# Reshaping a minibinder for ribosomal protein uL6

The target is a eukaryotic protein containing the alpha-beta domain of large ribosomal subunit protein uL6.

Target sequence: MKDIYKQDELAIPEGVTVNIKSRQVTVSGPRGELSKNLRHLNIEINVVGQKIKFIVHHGLRKHVACIRTVRSLVNNMIVGVTKGFEYKMRYVYAHFPINVVVSANGDAVEIRNFLGQKVVFNVKMHEGVTVASSSSQKDELVLTGNSLENVSQSAADIQQSCLVKNKDIRKFLDGIYVSERNVLESA

Starting binder: GELDEEFAKRVIRIHVRRARRLEPGISDEELLYYGKEFMMPELAPYFKSEEEAIDYLVRVVESQ

Computed backbone of the complex, before any changes:
């Protein structure tokens, strides 16, 4: 194997503080704080001035290939604490309108009347994720949060929650699907 | 508008992924059958033509 040295870097914008301790990356900004444990990765991560440097020493090809993934993970944390993320989801149904009830504090949804079934699907949002019914668009949910990982996983949980009893789900398009993925803008 | 076609494409990708997860040995021909028979009636109107919708489905099935 060829011994590979690779690095990448990411600028830290004004108003953001990045702290790295024992491969735990903490990113703080105007919207809050995110932390992620990267102890399982063979990548050195350092704050140098106003930049984050990602370095692979003597790495295998697979370790070098993940450097951009790690950079993207940290960049998403920065975007999350400065701007935030928004996923919009749309209900799709042919015959039985899907009824979604959002909890009072926006931390869970109940999905009813899926394919006419009496079962109610309950999906809890991940930490920091708020769900609301859209006020401007029929049959739409809006998920927001600082963690792209948690917002996207909460949306995936909703998409995957709609199950059928005694039917082949491959024969029905009915479901709740992500329609938009946005970065919010502060004023 | 623009969301309609891109949304229909997303639904197609999700359904192909879901079908493969439920039945890992499912053939490409069977995936195309499910897409053409059960998805195109509802999703094809979001494309410029039914032919374009089917071409997209074929591309999704073949790209996995």
């Amino acid at each position: 194997m060829k011994d590979i040295y690779k690095q990448d870097e990411l600028a830290i914008p004004e108003g953001v503080t990045v702290n790295i301790k024992s491969r735990q990356v903490t990113v703080s900004g105007p919207r809050g704080e995110l932390s992620k444990n990267l102890r399982h990765l063979n990548i050195e991560i350092n704050v140098v001035g106003q930049k984050i440097k990602f370095i692979v020493h003597h790495g295998l090809r697979k370790h070098v290939a993940c450097i951009r993934t790690v950079r993207s993970l940290v960049n998403n944390m920065i975007v999350g604490v400065t701007k935030g993320f928004e996923y919009k989801m749309r209900y799709v149904y042919a015959h039985f309108p899907i009824n979604v009830v959002v909890s009072a504090n926006g931390d869970a949804v109940e999905i009813r009347n899926f394919l006419g079934q009496k079962v109610v699907f309950n999906v809890k949002m991940h930490e920091g994720v708020t769900v609301a019914s859209s006020s401007s668009q029929k049959d739409e949910l809006v998920l927001t949060g600082n963690s792209l990982e948690n917002v996207s996983q909460s949306a995936a949980d909703i998409q995957q929650s709609c199950l059928v009893k005694n039917k082949d789900i491959r024969k029905f398009l009915d479901g709740i699907y992500v329609s938009e993925r946005n970065v919010l803008e502060s004023a | 508008g623009e969301l309609d076609e891109e949304f229909a494409k997303r639904v197609i990708r999700i359904h192909v992924r879901r079908a493969r997860r439920l039945e890992p040995g499912i053939s490409d021909e069977e995936l195309l059958y499910y897409g053409k028979e059960f998805m195109m009636p509802e999703l094809a109107p979001y494309f410029k033509s039914e032919e374009e919708a089917i071409d997209y489905l074929v591309r999704v099935v073949e790209s996995q």

All structures and outcomes here come from a prediction model, and real binding may differ.

## Step 1: L3K

What happens when L3, in the binder's first helix, becomes lysine? The modelled interaction gets stronger. Leucine merely rests against target E180, whereas lysine keeps that contact and adds a salt bridge. A positive charge appears to suit this acidic neighbour, and the variant becomes the template, the design on which further substitutions are made.

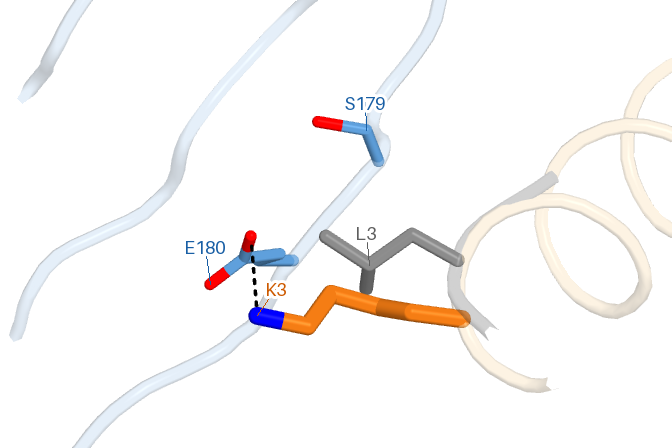
L3K beside target S179 and E180, with the old side chain gray, the new one orange and target residues blue. Here and below, any dashes link polar atoms that lie close in one sampled model; the text counts only contacts that most of the models share.

## Step 2: H15N and E42Q

How do two amides fare, H15N in the first helix and E42Q in the second? The pair comes out ahead in the prediction and enters the template. N15 preserves histidine's hydrogen bond to target Y177 with a smaller side chain. Q42 sheds a negative charge and trades contact with target A94 for a hydrogen bond to the backbone of neighbouring Y93. Either substitution could be responsible.

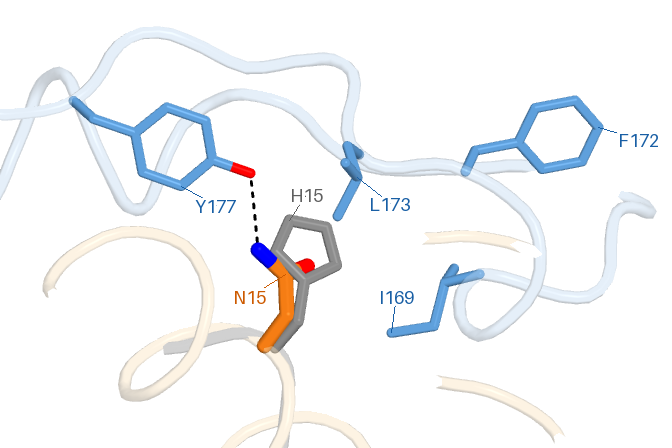
H15N with target I169, F172, L173 and Y177.

## Step 3: L22E, Y34I and F38Y

What follows from L22E in the first helix, with Y34I and F38Y in the second? The ranking hardly moves, so the template stands. E22 still meets target I169, and Y38 still meets target K171. Isoleucine at 34 stays against target R170 but loses tyrosine's hydrogen bond to it, suggesting that this bond is dispensable.

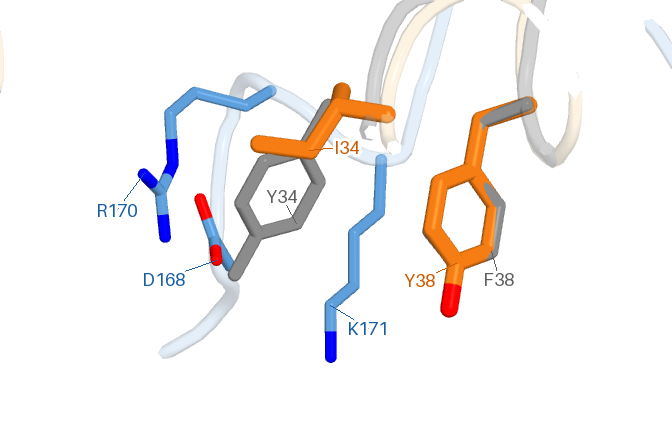
Y34I and F38Y with target D168, R170 and K171.

## Step 4: V11A and I26F

Suppose V11A shrinks a first-helix residue while I26F enlarges one in the following loop? The design ranks far lower, with no reliable placement on the target, and is dropped. V11 lies against target Y177, while I26 only grazes target R170. Lost hydrophobic contact or an ill-fitting ring could each explain the result.

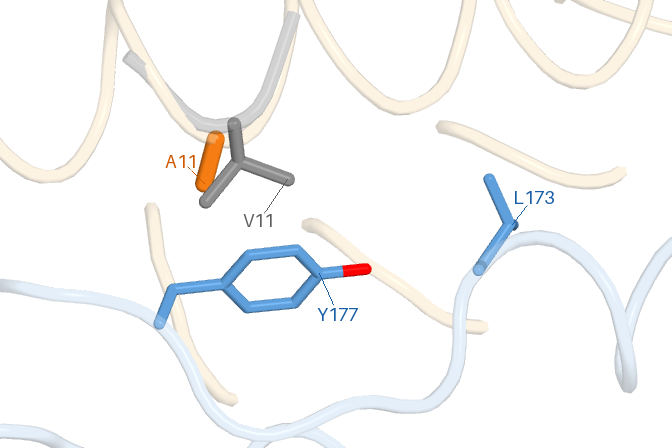
V11A with target L173 and Y177.

## Step 5: F7A, R18A and Q42E

What do F7A and R18A in the first helix do alongside the reversal Q42E? The variant falls far behind in the prediction, which finds no dependable binding arrangement. In the template, which stays, F7 nestles among target R90, V92, Y177, V178 and S179, while R18 and Q42 hydrogen-bond to the target backbone. Removing the ring is a plausible cause, but this step cannot separate the substitutions.

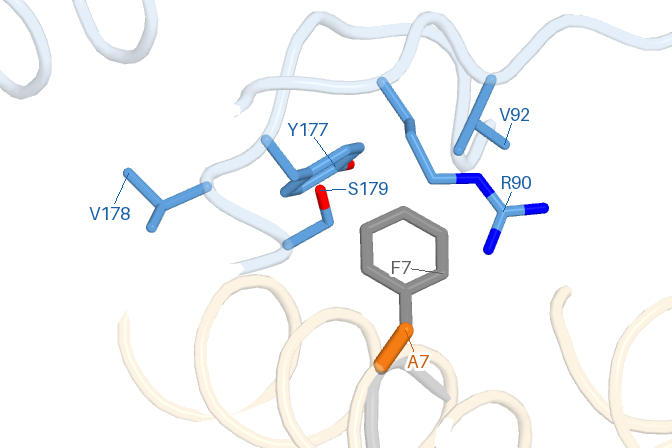
F7A laid onto the template's pose, with target R90, V92, Y177, V178 and S179.

## Step 6: L22E and Y33E

How does the binder respond to two glutamates, L22E and Y33E? It ranks about level, and neither is kept. E22 touches target I169 as leucine does, and position 33, in the second helix, has no lasting target contact with either side chain. Both sites seem to tolerate charge.

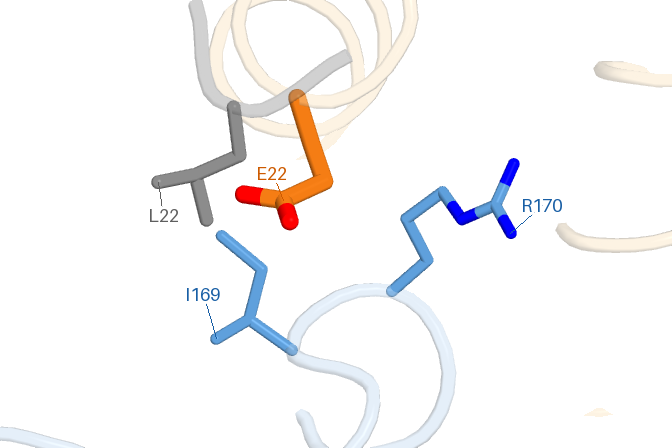
L22E with target I169 and R170.

## Step 7: F38D

And if F38D puts an acid near the target's basic R170 and K171? The modelled interaction gets much weaker, so F38 stays. Aspartate meets R170 and hydrogen-bonds to the backbone of target L173, but gives up the ring's contact with K171 and forms no salt bridge. A short, charged group probably cannot replace that broad nonpolar surface.

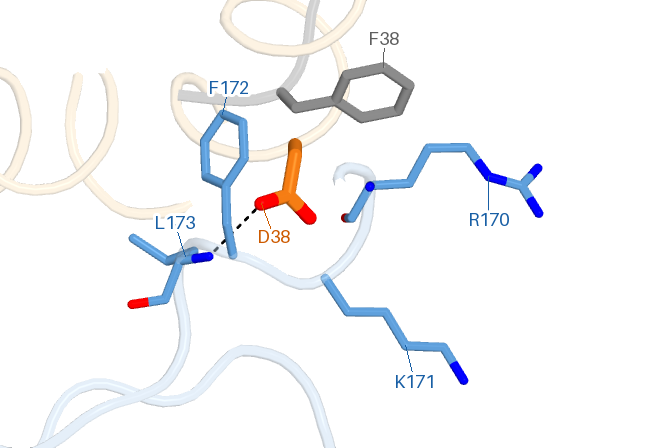
F38D with target R170, K171, F172 and L173.

## Step 8: F38Y

What about F38Y at the same position? The prediction is essentially unchanged, as is the template. Tyrosine lies against target K171 just as phenylalanine does. Set beside aspartate, this suggests that the ring matters and an added hydroxyl makes little difference.

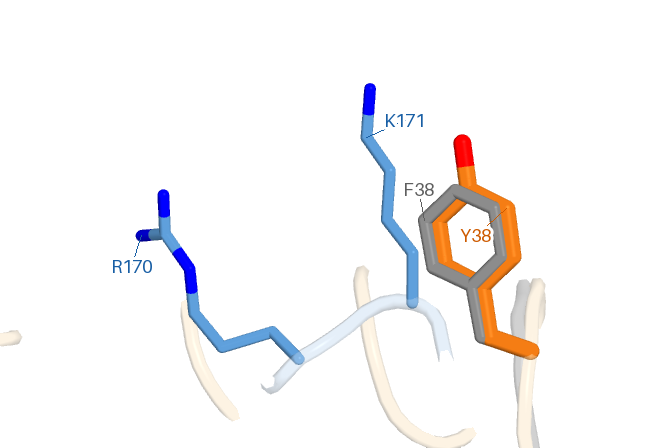
F38Y with target R170 and K171.

## Step 9: R10S, Y46L and E62R

What comes of one substitution in each helix, R10S, Y46L and E62R? The design ranks higher and becomes the template. Serine gives up arginine's hydrogen bond to the backbone of target V178, but also removes a positive charge near target R181. Position 46 only brushes target R90, and 62 has no stable contact, before or after.

The binder also shifts, bringing N15 and R18 against target F172. Relief of charge repulsion may help, although no substitution is tested alone.

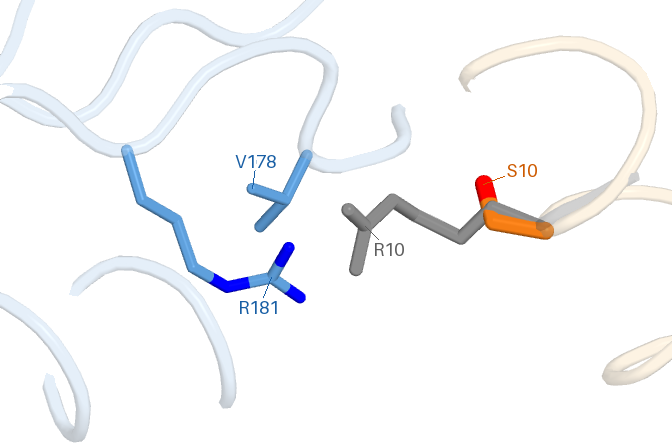
R10S with target V178 and R181.

## Step 10: D4E, Q42H and L43A

Where does D4E in the first helix lead, combined with Q42H and L43A in the second? The variant comes out far behind in the prediction and is discarded. The longer E4 loses aspartate's salt bridge to target R90, H42 loses contact with target A94, and A43 no longer reaches target L173. The binder also shifts, with N15, R18 and A19 leaving target F172. Any of these losses might contribute.

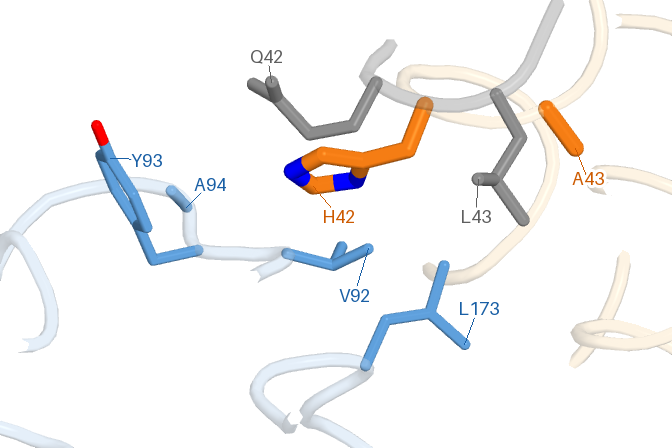
Q42H and L43A with target V92, Y93, A94 and L173.

## Step 11: N15D

What does N15D do, adding charge with little change in shape? The modelled interaction gets weaker, and N15 remains. Aspartate keeps both the hydrogen bond to target Y177 and the contact with target F172, although binder R18 and L22 lose touch with F172. A carboxylate may be harder than an amide to shelter from water among these rings.

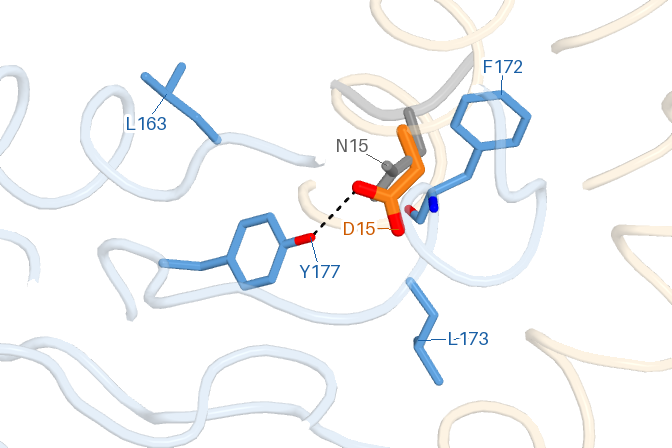
N15D with target L163, F172, L173 and Y177.

## Step 12: R18E

What is the effect of reversing a charge with R18E? The design ranks about the same, leaving the template as it is. Glutamate still touches target L163 but loses arginine's hydrogen bonds to the backbone of L163 and N166. Binder M39 gains contact with target F172 as position 18 loses it. Arginine's bonds appear less important than they look.

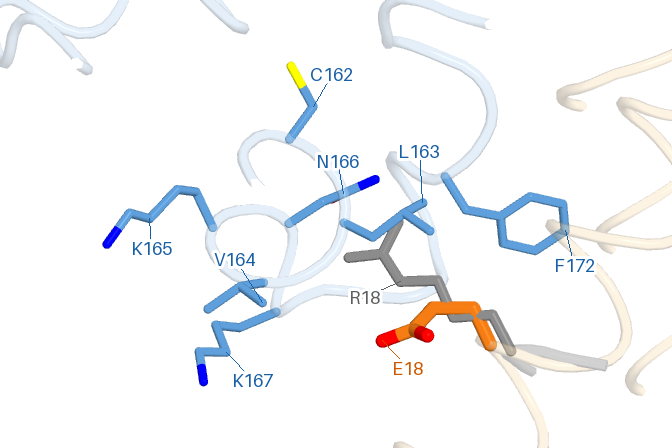
R18E with target C162, L163, V164, K165, N166, K167 and F172.

## Step 13: K3L and Y34F

What if K3L restores the original leucine while Y34F removes a hydroxyl? The pair ranks lower and is set aside. The binder shifts, and its salt bridges from K3 to target E180 and from D4 to target R90 both disappear. F34 stays against target R170. The result agrees with step 1 on lysine, though Y34F may contribute.

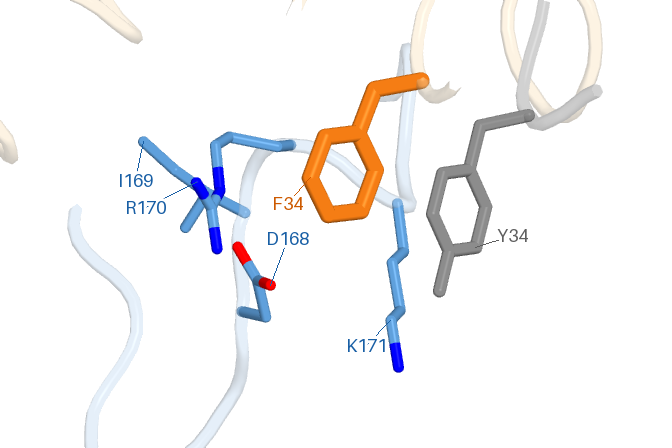
Y34F with target D168, I169, R170 and K171.

## Step 14: F7D

How does F7D fare by itself? It falls far behind in the prediction, with no trustworthy position for the binder, so F7 is retained. The ring fills a site formed by target R90, V92 and Y177 through S179. Alanine, in the step 5 combination, and now aspartate both fare poorly, suggesting a need for hydrophobic bulk that an acid cannot meet, even near R90.

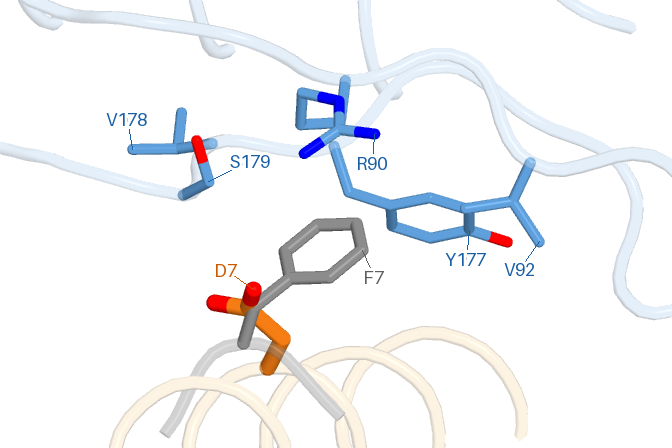
F7D with target R90, V92, Y177, V178 and S179.

## Step 15: A19S and L46F

What results from A19S in the first helix and L46F in the second? The modelled interaction gets weaker, and the template holds. In a shifted arrangement, S19 meets target R170 instead of F172, and binder N15, R18 and L22 also leave F172. F46 makes no lasting target contact. A hydroxyl may suit the F172 patch poorly, but the larger residue at 46 could also cause the shift.

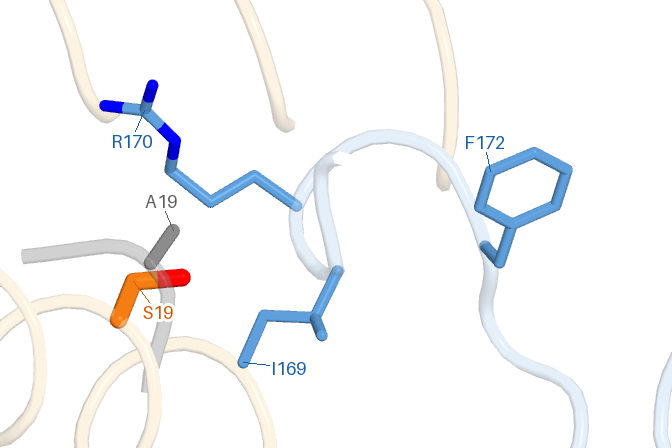
A19S with target I169, R170 and F172.

## Step 16: L22M

What does a more flexible side chain, L22M, bring? The ranking is about level, so leucine stays. Methionine keeps the contact with target F172 and also reaches target K167, a reminder that extra contact need not improve a prediction.

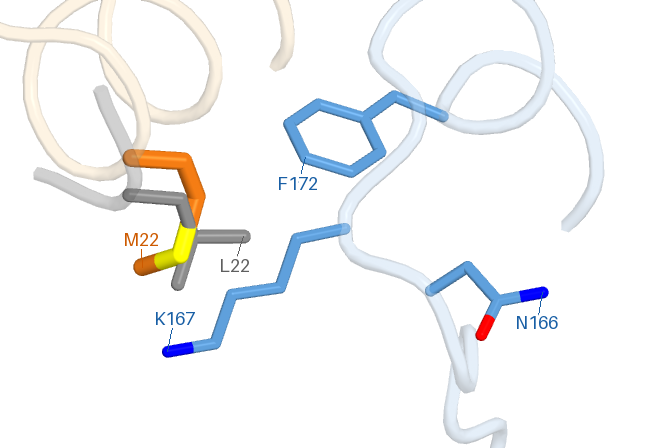
L22M with target N166, K167 and F172.

## Step 17: L22E and E23K

What happens with L22E plus E23K in the adjoining loop? The design comes out ahead in the prediction and becomes the template. E22 remains against target F172, while K23 reaches target I169, where glutamate has no steady contact. Earlier combinations containing L22E rank level, which hints at K23 or the pairing, but those use a different template and cannot settle it.

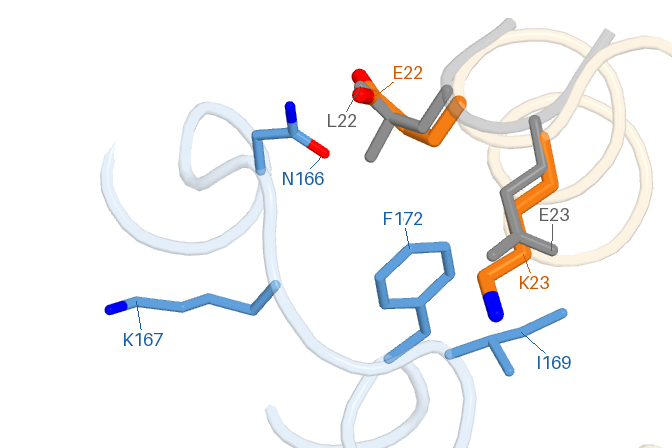
L22E and E23K with target N166, K167, I169 and F172.

## Step 18: V11L

What does a slightly larger side chain, V11L, do beside target Y177? The design ranks far lower, and V11 stays. Leucine adds contacts with target V92 and L173, but binder N15 loses its hydrogen bond to Y177. The extra bulk probably disturbs a close fit. With step 4, this suggests that valine's size suits the site, though alanine is never tested alone.

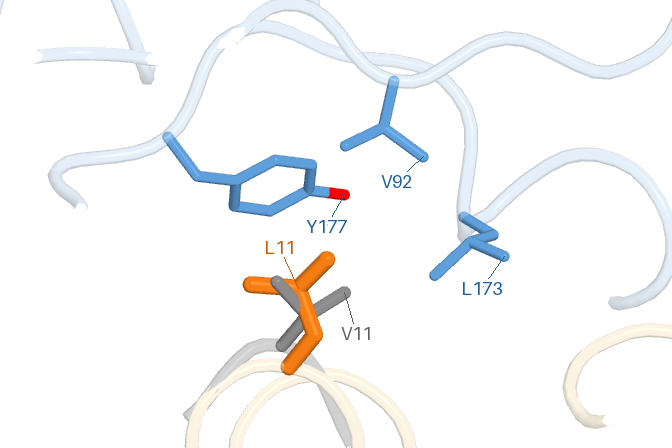
V11L with target V92, L173 and Y177.

## The resulting design

The best design is the template from step 17, carrying L3K, R10S, H15N, L22E, E23K, E42Q, Y46L and E62R. It ranks far higher than the start, and its interface is predicted with confidence.

Final binder: GEKDEEFAKSVIRINVRRARREKPGISDEELLYYGKEFMMPQLAPLFKSEEEAIDYLVRVVRSQ

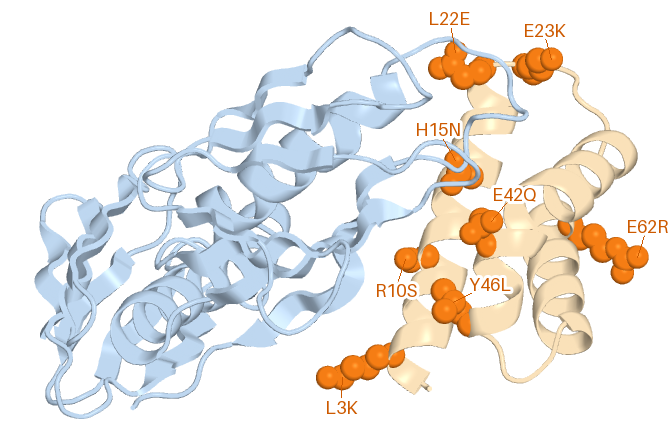
The final complex, with the target pale blue, the binder pale orange and side chains that differ from the start as orange spheres.

## What does this target want from a binder?

The predictions favor a first helix that meets the target's strands with a large hydrophobic ring at 7 and valine at 11, joined by I14 against target Y177. They prefer a neutral amide at 15, hydrogen-bonding to Y177, and lysine at 3 opposite target E180. D4 pairs with target R90, though its contribution is not isolated.

Along the target's loops, the favored arrangement places binder N15, R18, A19 and E22 around target F172, and K23 against I169. The second helix supplies an aromatic residue at 38 near target R170, with M39, Q42 and L43 against L173. Positions 18 and 22 are comparatively tolerant.

The predictions argue against aspartate at 7, 15 or 38, leucine at 11 and, less certainly, a positive charge at 10 near target R181.